# Redesigning a minibinder against a DNA-binding response regulator

The target, a DNA-binding response regulator: MIKVLIVDDQTLIRDGLSSLLSFRKEVEVVGTAENGLSAIKASLELKPDIILMDIRMPVMDGITALKKIKEKQDNIRVIMLTTFDDQDYIVKSLKAGAEGYLLKDIPIENLVRALQQVSGGTFQATEAVVTRLASILERKQPEKIDTSALDIIKECYEKLSEREKKIFEYLGRGMTNKEIAKKMDLTEGTIKNYMTNILASFDKRDRTQLALLAYKLGYG

The starting minibinder: SSSSSSFFSSISERLLLFLLSLAPNTGKVKFDEVREFMRLIDSADEDDEEAQAKMAKIIAKVKRRAQ

This is the structural model for those sequences.
């Protein structure tokens, strides 16, 4: 049973998450806090396994609280909860030792799965968070396509299996793993495994950069 | 390091985004690996080829685990 401390300055969020998680036998909500300072005090008293930590809070923000908690109780895992407006804080949170980065609107079943995976030592970031990060960074630093890089990408594409080529093309059309799986009559798990291999083949590209490259170069 | 645009060199950004993209796609990224990756970004100059090689090595390790 995973002991969770919920930290958010909005009463509706604290009470809502507490209520939803109270129906899950995998999780025990041991307390709540409304700011970073209260979170530090509660973490020392309640010794949770995982803290769900909001970023923007009055009195003390979540990143400051994360740093202070990690300085004293580095065994406590911290998952940051974010909105689309918090992207400047993602890198700071990762540097401070956050074990996950999730959107506040995450479905409860996915939140419970993320808690279980972080308890097992696995870093959690949803595909939606990663995609948004990539799009924001691209706007700040527009991609420059080198002619020699294009030749390397074309060579990597030609080495893909026929199934991998098809998945890469669908990725370039902006399709999700679920949509690709349905289109190809495969499971989402199978598509996820193919995606891992495709990303490995392109070594220097993430999923979002790969999708954008496929789109720009006309493979989609 | 600066607090805004220069924190994300294009190479370090691409490596970070690549590592983060492996988390939802594989479920095999350990948070200790992310922590080491962030330490390398924080301690390295923009052109630090040794730090970039260590980052790539972490990514290669995750890819091997996921195959």
């Amino acid at each position: 049973m995973i002991k969770v401390l919920i930290v958010d300055d909005q009463t509706l969020i604290r009470d809502g998450l507490s209520s939803l998680l109270s129906f899950r036998k995998e999780v025990e909500v041991v307390g709540t806090a409304e700011n970073g300072l209260s979170a530090i005090k509660a973490s020392l008293e309640l010794k949770p396994d995982i803290i769900l930590m909001d970023i923007r809070m009055p009195v003390m923000d979540g990143i400051t609280a994360l740093k202070k908690i990690k300085e004293k109780q580095d065994n406590i895992r911290v998952i940051m909860l974010t909105t689309f407006d918090d992207q400047d804080y993602i890198v700071k949170s990762l540097k401070a030792g956050a074990e996950g980065y999730l959107l506040k609107d995450i479905p409860i079943e996915n939140l419970v799965r993320a808690l279980q995976q972080v308890s097992g030592g696995t870093f959690q970031a949803t595909e939606a968070v990663v995609t948004r990060l990539a799009s924001i960074l691209e706007r700040k630093q527009p991609e420059k396509i080198d002619t020699s890089a294009l030749d390397i990408i074309k060579e990597c594409y030609e080495k893909l299996s026929e199934r991998e080529k098809k998945i890469f093309e669908y990725l370039g059309r902006g399709m999700t793993n679920k949509e690709i799986a349905k289109k190809m009559d495969l499971t989402e798990g199978t598509i996820k495994n193919y995606m891992t291999n495709i990303l490995a083949s392109f070594d220097k590209r993430d999923r979002t950069q790969l999708a954008l490259l496929a789109y720009k170069l006309g493979y989609g | 390091s600066s607090s805004s645009s220069s924190f994300f060199s294009s190479i370090s950004e691409r490596l970070l985004l690549f590592l983060l993209s492996l988390a939802p796609n594989t479920g095999k990224v350990k948070f200790d690996e992310v922590r080491e990756f962030m330490r390398l970004i924080d301690s390295a100059d923009e052109d630090d080829e040794e730090a970039q090689a260590k980052m790539a090595k972490i990514i290669a390790k995750v890819k091997r685990r996921a195959q």

All structures and outcomes here are computed predictions, and none was checked by experiment.

## 1. Candidate L16R/V34A

L16R/V34A was inferior by the score to the starting design, which remained the incumbent, or best design so far. In the binder, Leu16 of helix 1 had grazed the target's Leu94, and Val34 of helix 2 had rested against the target's Phe123. The candidate could not be placed reliably. Adding charge beside a leucine or trimming a nonpolar contact could each have been responsible.

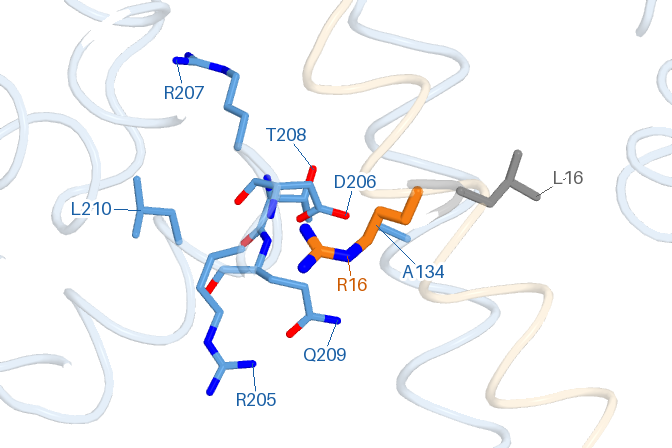
L16R is overlaid on the earlier pose near target Ala134 and Arg205 through Leu210, with the old side chain gray, the new one orange and target residues blue. Here and below, any dashes link polar atoms that lie close in one sampled model; the discussion ignores those that don't recur across predictions.

## 2. Candidate N25W

By the score, N25W was about level with the incumbent and was not kept. The binder's Asn25, in helix 1, had only brushed the target's Glu127, and tryptophan found no stable partner. The binder shifted, bringing its Phe31 against target Thr122, without net benefit.

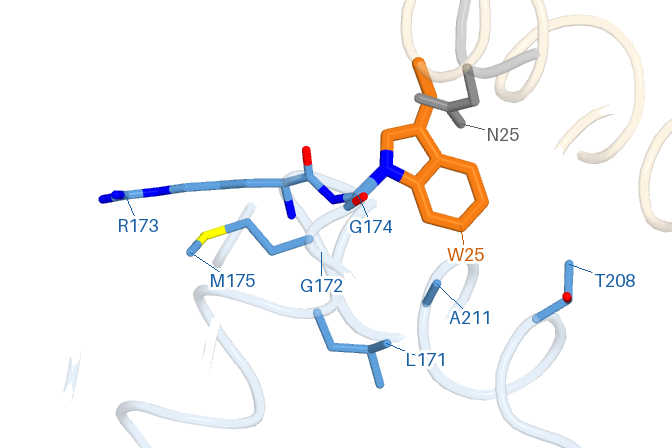
N25W is shown with target Leu171 through Met175, Thr208 and Ala211.

## 3. Candidate F8Y

The swap F8Y made no real difference to the score, so the incumbent stayed. Phe8 in binder helix 1 had leaned on the target's Val91, whereas the more polar tyrosine held no lasting contact. Packing between binder Asp42 and target Lys95 also lapsed, suggesting that neither packing contact was essential.

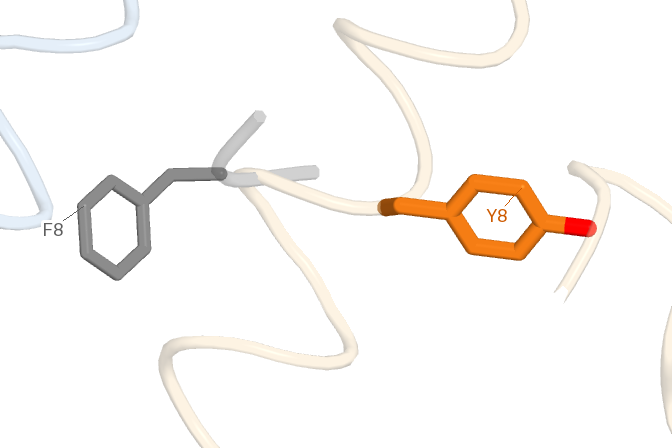
F8Y is shown with the old binder overlaid on the new pose and no target residue near enough to draw.

## 4. Candidate E13R/T26L

E13R/T26L proved inferior by the score and was dropped. In binder helix 1, Glu13 had lain against the target's Leu137, while Thr26 had no regular partner. With both replaced, the binding position became uncertain. The charge reversal altered an existing contact and is a natural suspect, but it was not tested alone.

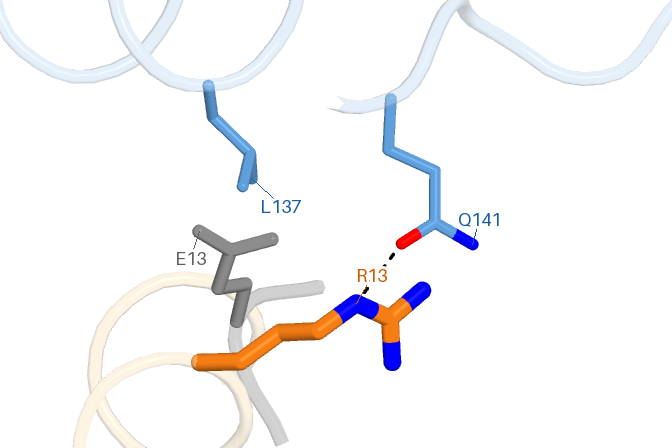
E13R appears beside target Leu137 and Gln141.

## 5. Candidate F18W/S21K/R35L/M38Y

Together, F18W/S21K/R35L/M38Y gave a candidate inferior by the score, and the incumbent held. In binder helix 2, Arg35 had formed a salt bridge with target Glu99, despite the like charge of target Lys70 nearby, and Met38 had covered target Leu94 and Lys95. In helix 1, Ser21 had skimmed target Val130, and Phe18 had no consistent contact.

No dependable complex emerged. Leucine cannot form a salt bridge, and a rigid tyrosine may fit poorly where flexible methionine lay, though the blame could not be assigned to one swap.

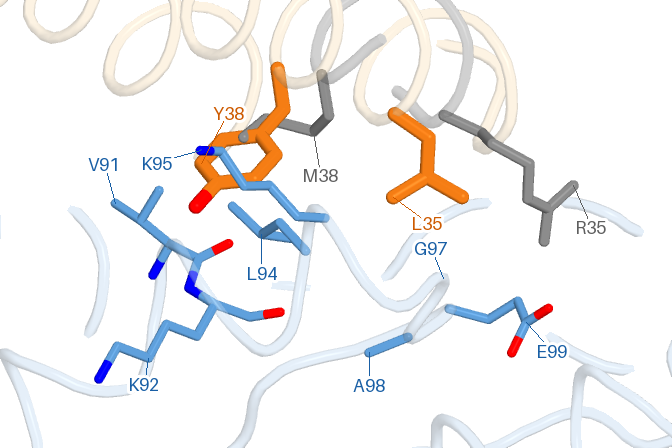
R35L and M38Y are overlaid on the earlier pose near target Val91, Leu94, Lys95 and Glu99.

## 6. Candidate L20V

L20V came out inferior by the score and was set aside. The binder's Leu20 had reached from helix 1 to the target's Leu94 and Phe123, and with valine the prediction lost a clear binding position. Valine is shorter and branches close to the backbone, so this hydrophobic patch probably needed more reach than it offered.

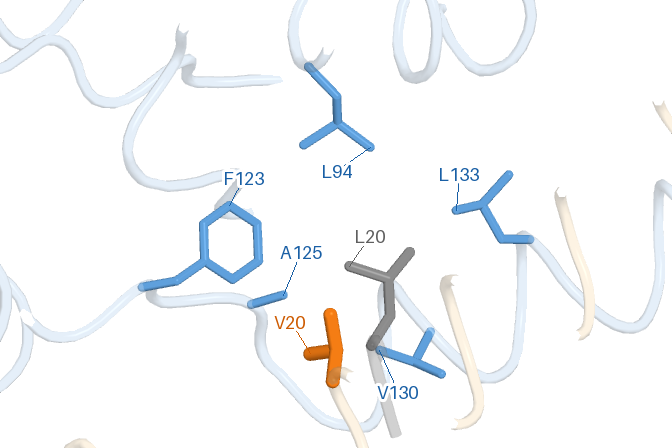
L20V is overlaid on the earlier pose among target Leu94, Phe123, Val130 and Leu133.

## 7. Candidate R14E/S21P

The pair R14E/S21P was inferior by the score, leaving the incumbent in place. From binder helix 1, Arg14 had lightly touched target Glu143, and Ser21 target Val130. The candidate had no trustworthy placement. Glutamate may have been repelled by the target's acidic side chain, or proline may have distorted the helix by removing a backbone hydrogen bond.

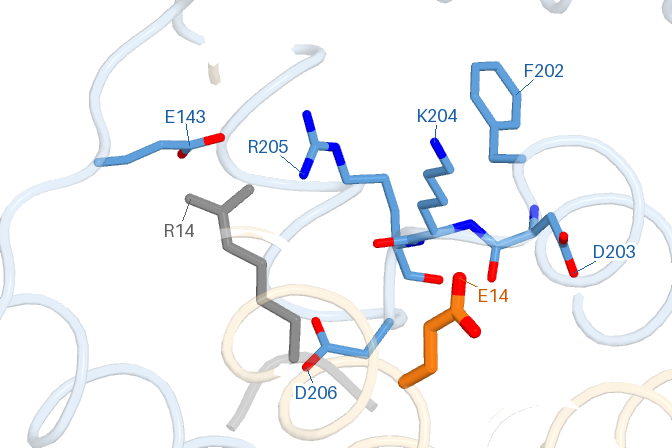
R14E is overlaid on the earlier pose near target Glu143 and Phe202 through Asp206.

## 8. Candidate F7L

With F7L the score was essentially unchanged, and the swap was not adopted. Phe7 in binder helix 1 had sat against the target's Val91, and leucine made no persistent contact. As with F8Y, giving up an aromatic contact with that valine appeared to cost little.

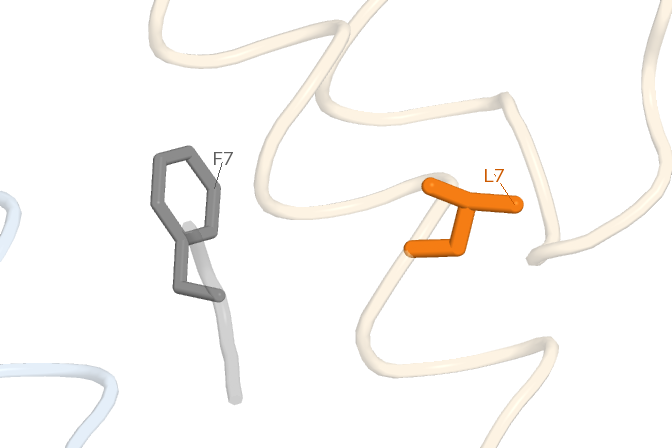
F7L is shown with the old binder superimposed on the new pose and no target residue within drawing range.

## 9. Candidate G27P

G27P was inferior by the score and went no further. The binder's Gly27, in the loop between helices 1 and 2, had made only glancing contact with the target's Thr122, yet proline left the complex poorly defined. So faint a contact hardly explains the result. The loop may have needed a backbone shape that glycine allows and proline forbids.

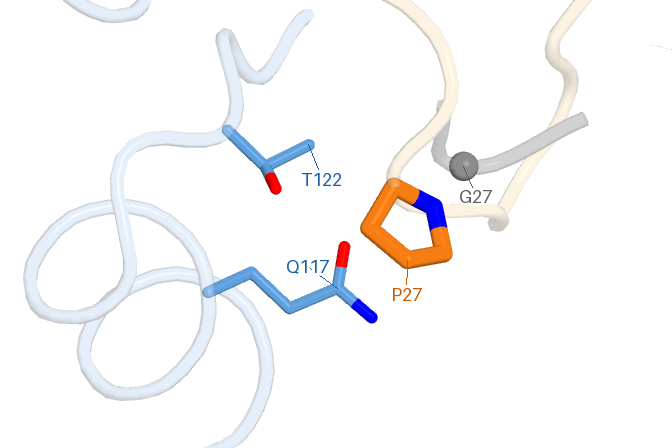
G27P is overlaid on the earlier pose beside target Gln117 and Thr122.

## 10. Candidate F31I

F31I was superior by the score and became the incumbent. At the start of binder helix 2, Phe31 had nestled among the target's Arg77, Glu99, Gly121 and Phe123, with a backbone hydrogen bond to that glycine. Isoleucine preserved all of this and added target Thr122 as the binder shifted. A compact, branched side chain may have seated more comfortably here than a broad ring.

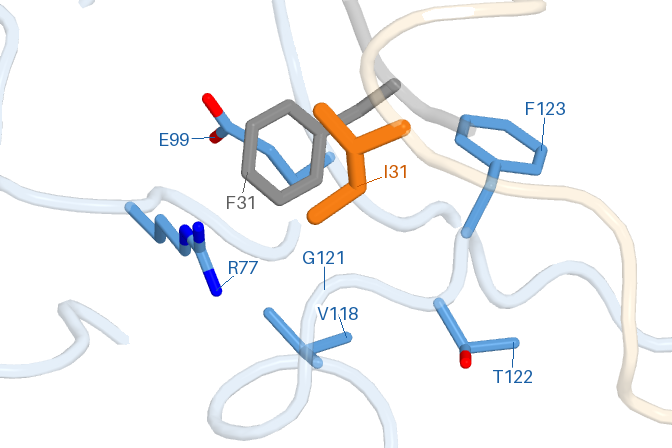
F31I is shown among target Arg77, Glu99, Val118, Gly121, Thr122 and Phe123.

## 11. Candidate L17V

Added to the F31I incumbent, L17V was superior by the score and was carried forward. Leu17 in binder helix 1 had met the target's Leu133, Ala134 and Leu137, and valine met the same residues in a shifted pose. The contacts alone therefore did not explain the gain. Perhaps the shorter side chain let the binder and target helices settle together more neatly.

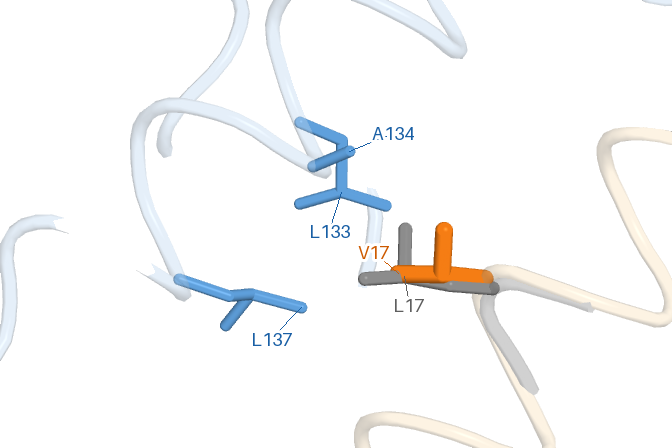
L17V faces target Leu133, Ala134 and Leu137, with the old binder overlaid on the new pose.

## 12. Candidate L20M/N25R

By the score, L20M/N25R was superior, and both helix 1 swaps entered the incumbent. The binder's Leu20 had by now been touching target Leu94, Phe123 and Val130. As the pose adjusted, methionine kept these and extended to target Leu133. Binder Arg25 found no steady partner, losing the asparagine's slight touch on target Glu127.

A benefit from methionine's length and flexibility would agree with the L20V result, although the paired swap prevented giving it sole credit.

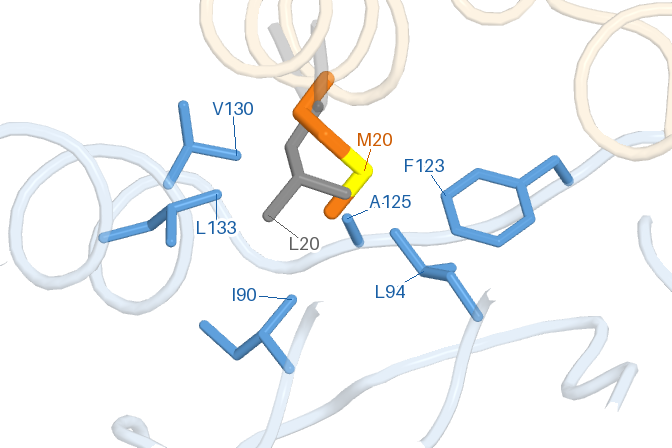
L20M is shown among target Ile90, Leu94, Phe123, Val130 and Leu133.

## 13. Candidate V34I/I41V

V34I/I41V turned out inferior by the score and was discarded. In binder helix 2, Ile34 still met target Phe123, while Val41 lost the isoleucine's faint contact with target Lys95.

The whole binder moved. Its Leu15, Val17 and Met20 picked up target Leu212, Leu94 and Tyr101, respectively, but its Glu13 left target Leu137, and its Met20 and Pro24 left target Val130. Conservative swaps on one helix had thus rearranged the contacts of another, apparently in a poor trade.

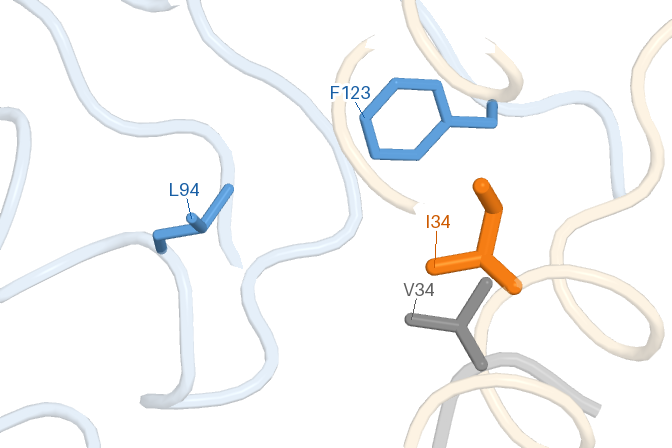
V34I appears beside target Leu94 and Phe123.

## 14. Candidate V17A/V29Q/K30H/M38E

V17A/V29Q/K30H/M38E was far inferior by the score, and the incumbent stood. Binder Val17 had contacted target Leu133, Ala134 and Leu137, and binder Met38 target Leu94 and Lys95. In the binder's loop, Val29 had shared a backbone hydrogen bond with target Phe123, while Lys30 had skirted target Gly121 through Phe123.

No credible binding position remained. Stripping hydrophobic bulk from one site while making others polar probably disturbed several parts of the interface at once.

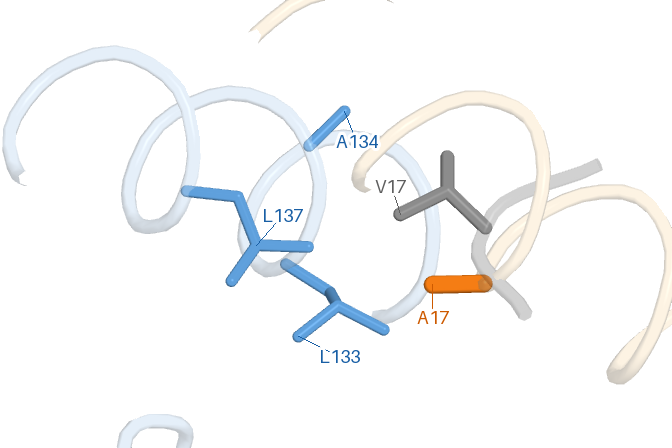
V17A is overlaid on the earlier pose against target Leu133, Ala134 and Leu137.

## 15. Candidate V29A

On its own, V29A was far inferior by the score and was rejected. The backbone of the binder's Val29 had hydrogen-bonded to that of the target's Phe123, and the alanine variant could not be positioned with confidence. Alanine has the same backbone groups, so the bond alone was no explanation. Valine favors extended conformations and may have held the loop in shape for pairing.

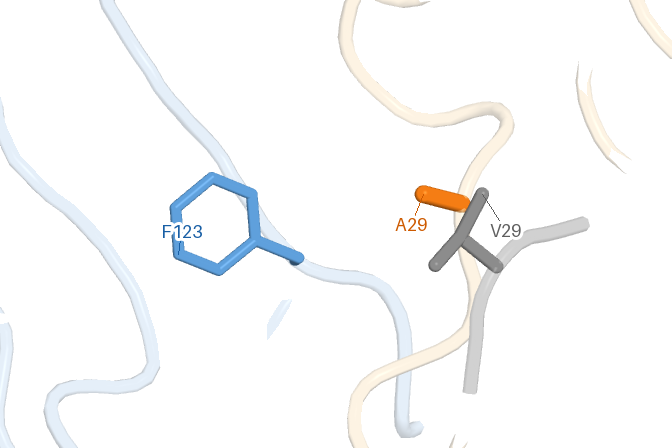
V29A is shown next to target Phe123.

## 16. Candidate F7Y/F8H/P24A/R64H

F7Y/F8H/P24A/R64H roughly tied with the incumbent by the score and was not retained. Pro24 in binder helix 1 had rested on target Glu127 and Val130; in the shifted pose, alanine met target Thr126 and Glu127. Binder Tyr7 lost the contact that Phe7 had by then made with target Ile145. Binder positions 8 and 64, the latter in helix 3, had no stable contact before or after. The swaps were either individually minor or offset one another.

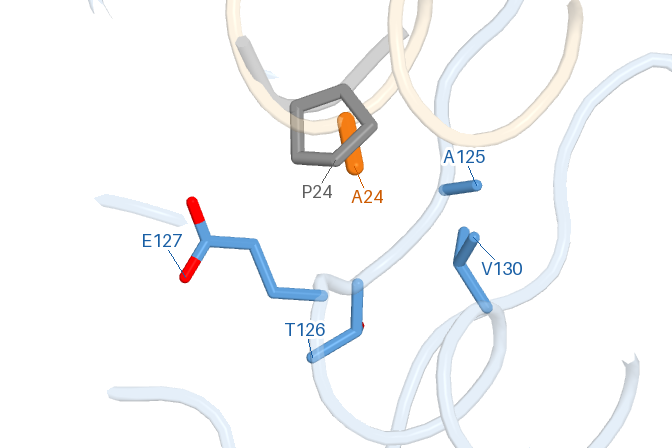
P24A lies near target Ala125, Thr126, Glu127 and Val130, with the old binder overlaid on the new pose.

## 17. Candidate F7Y/S10R/K30R/Q52L

The combination F7Y/S10R/K30R/Q52L was superior by the score and replaced the incumbent. In binder helix 1, position 7 exchanged packing against target Ile145 for a light touch on target Leu212, and Arg10 just reached target Gln141, where serine had lacked a partner. The binder's Arg30 brushed target Gly121 through Phe123 as lysine had, and its Leu52, in helix 3, lost a marginal contact with target Thr208.

The pose shifted, but these slight contacts did not account for the gain or single out a swap.

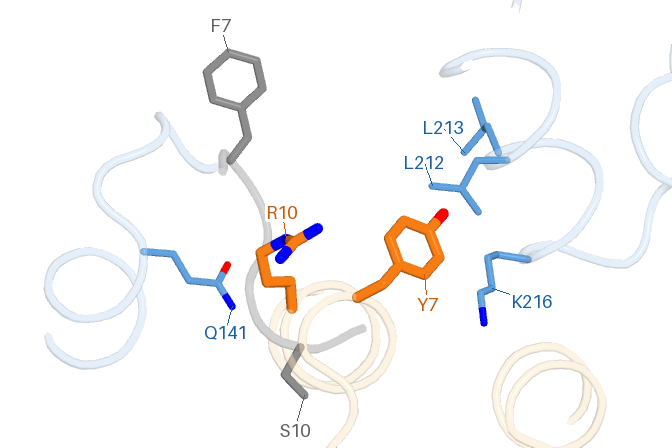
F7Y and S10R are shown with target Gln141, Leu212, Leu213 and Lys216, the old binder overlaid on the new pose.

## 18. Candidate R10Y/P24I

R10Y/P24I was inferior by the score, so the incumbent was kept. In binder helix 1, Tyr10 pressed against target Gln141 and Pro142, improving on arginine's faint contact, while Ile24 retained target Glu127 and Val130 but lost Thr126.

As the binder moved, its Ile11, Glu49 and Leu52 gained target Leu212, Arg207 and Thr208, respectively, while its Met20 parted from target Leu94 and Leu133. New peripheral contacts seemingly could not repay the loss of central hydrophobic packing.

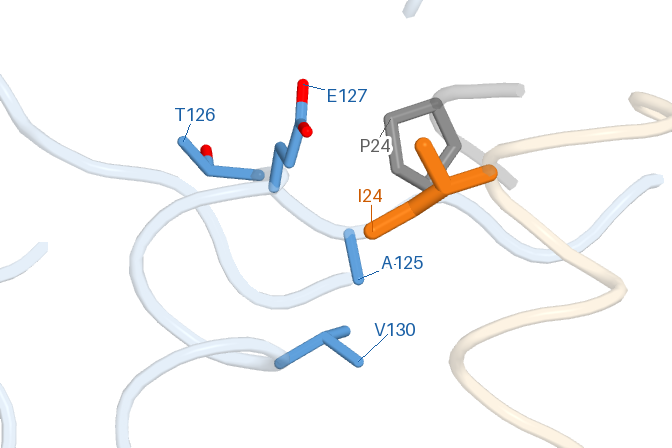
P24I is shown with target Ala125, Thr126, Glu127 and Val130.

## The resulting design and what this target wants

The best design was candidate 17, carrying F7Y/S10R/L17V/L20M/N25R/K30R/F31I/Q52L. It was far superior to the start by the score, and its interface was predicted with confidence.

Its sequence: SSSSSSYFSRISERLLVFLMSLAPRTGKVRIDEVREFMRLIDSADEDDEEALAKMAKIIAKVKRRAQ

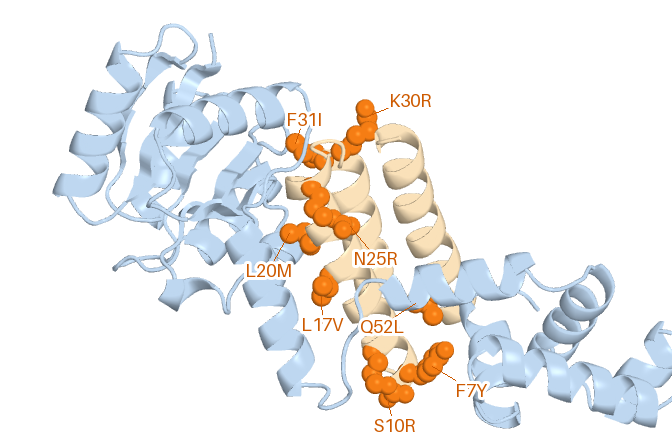
The whole final complex is shown with the target pale blue, the binder pale orange and side chains that differ from the start as orange spheres.

The predictions favor hydrophobic side chains sized to each site. On binder helix 1, that means a compact valine at position 17, against target Leu133, Ala134 and Leu137, and a longer residue such as methionine at 20, spanning target Leu94, Phe123, Val130 and Leu133. The same leucine-to-valine swap helped at the first site and hurt at the second.

They also favor backbone pairing with the target's Gly121 to Phe123 loop, through binder Val29 and Ile31, with Gly27 retained nearby. Along helix 2, the best design kept Val34 on target Phe123, Met38 on target Leu94 and Lys95, and salt bridges from Arg35 to target Glu99 and from Asp42 to target Lys95. Binder Arg14 added one to target Glu143. These helix 2 and salt-bridge roles rest on modelled contacts, since none was tested by a lone swap.

For predicted binding, the things to avoid are shortening binder position 20 or 29, putting proline at 27, and gaining peripheral contacts at the expense of those around Met20. Binder positions 7, 8 and 25 appear tolerant, though their lone swaps brought no gain.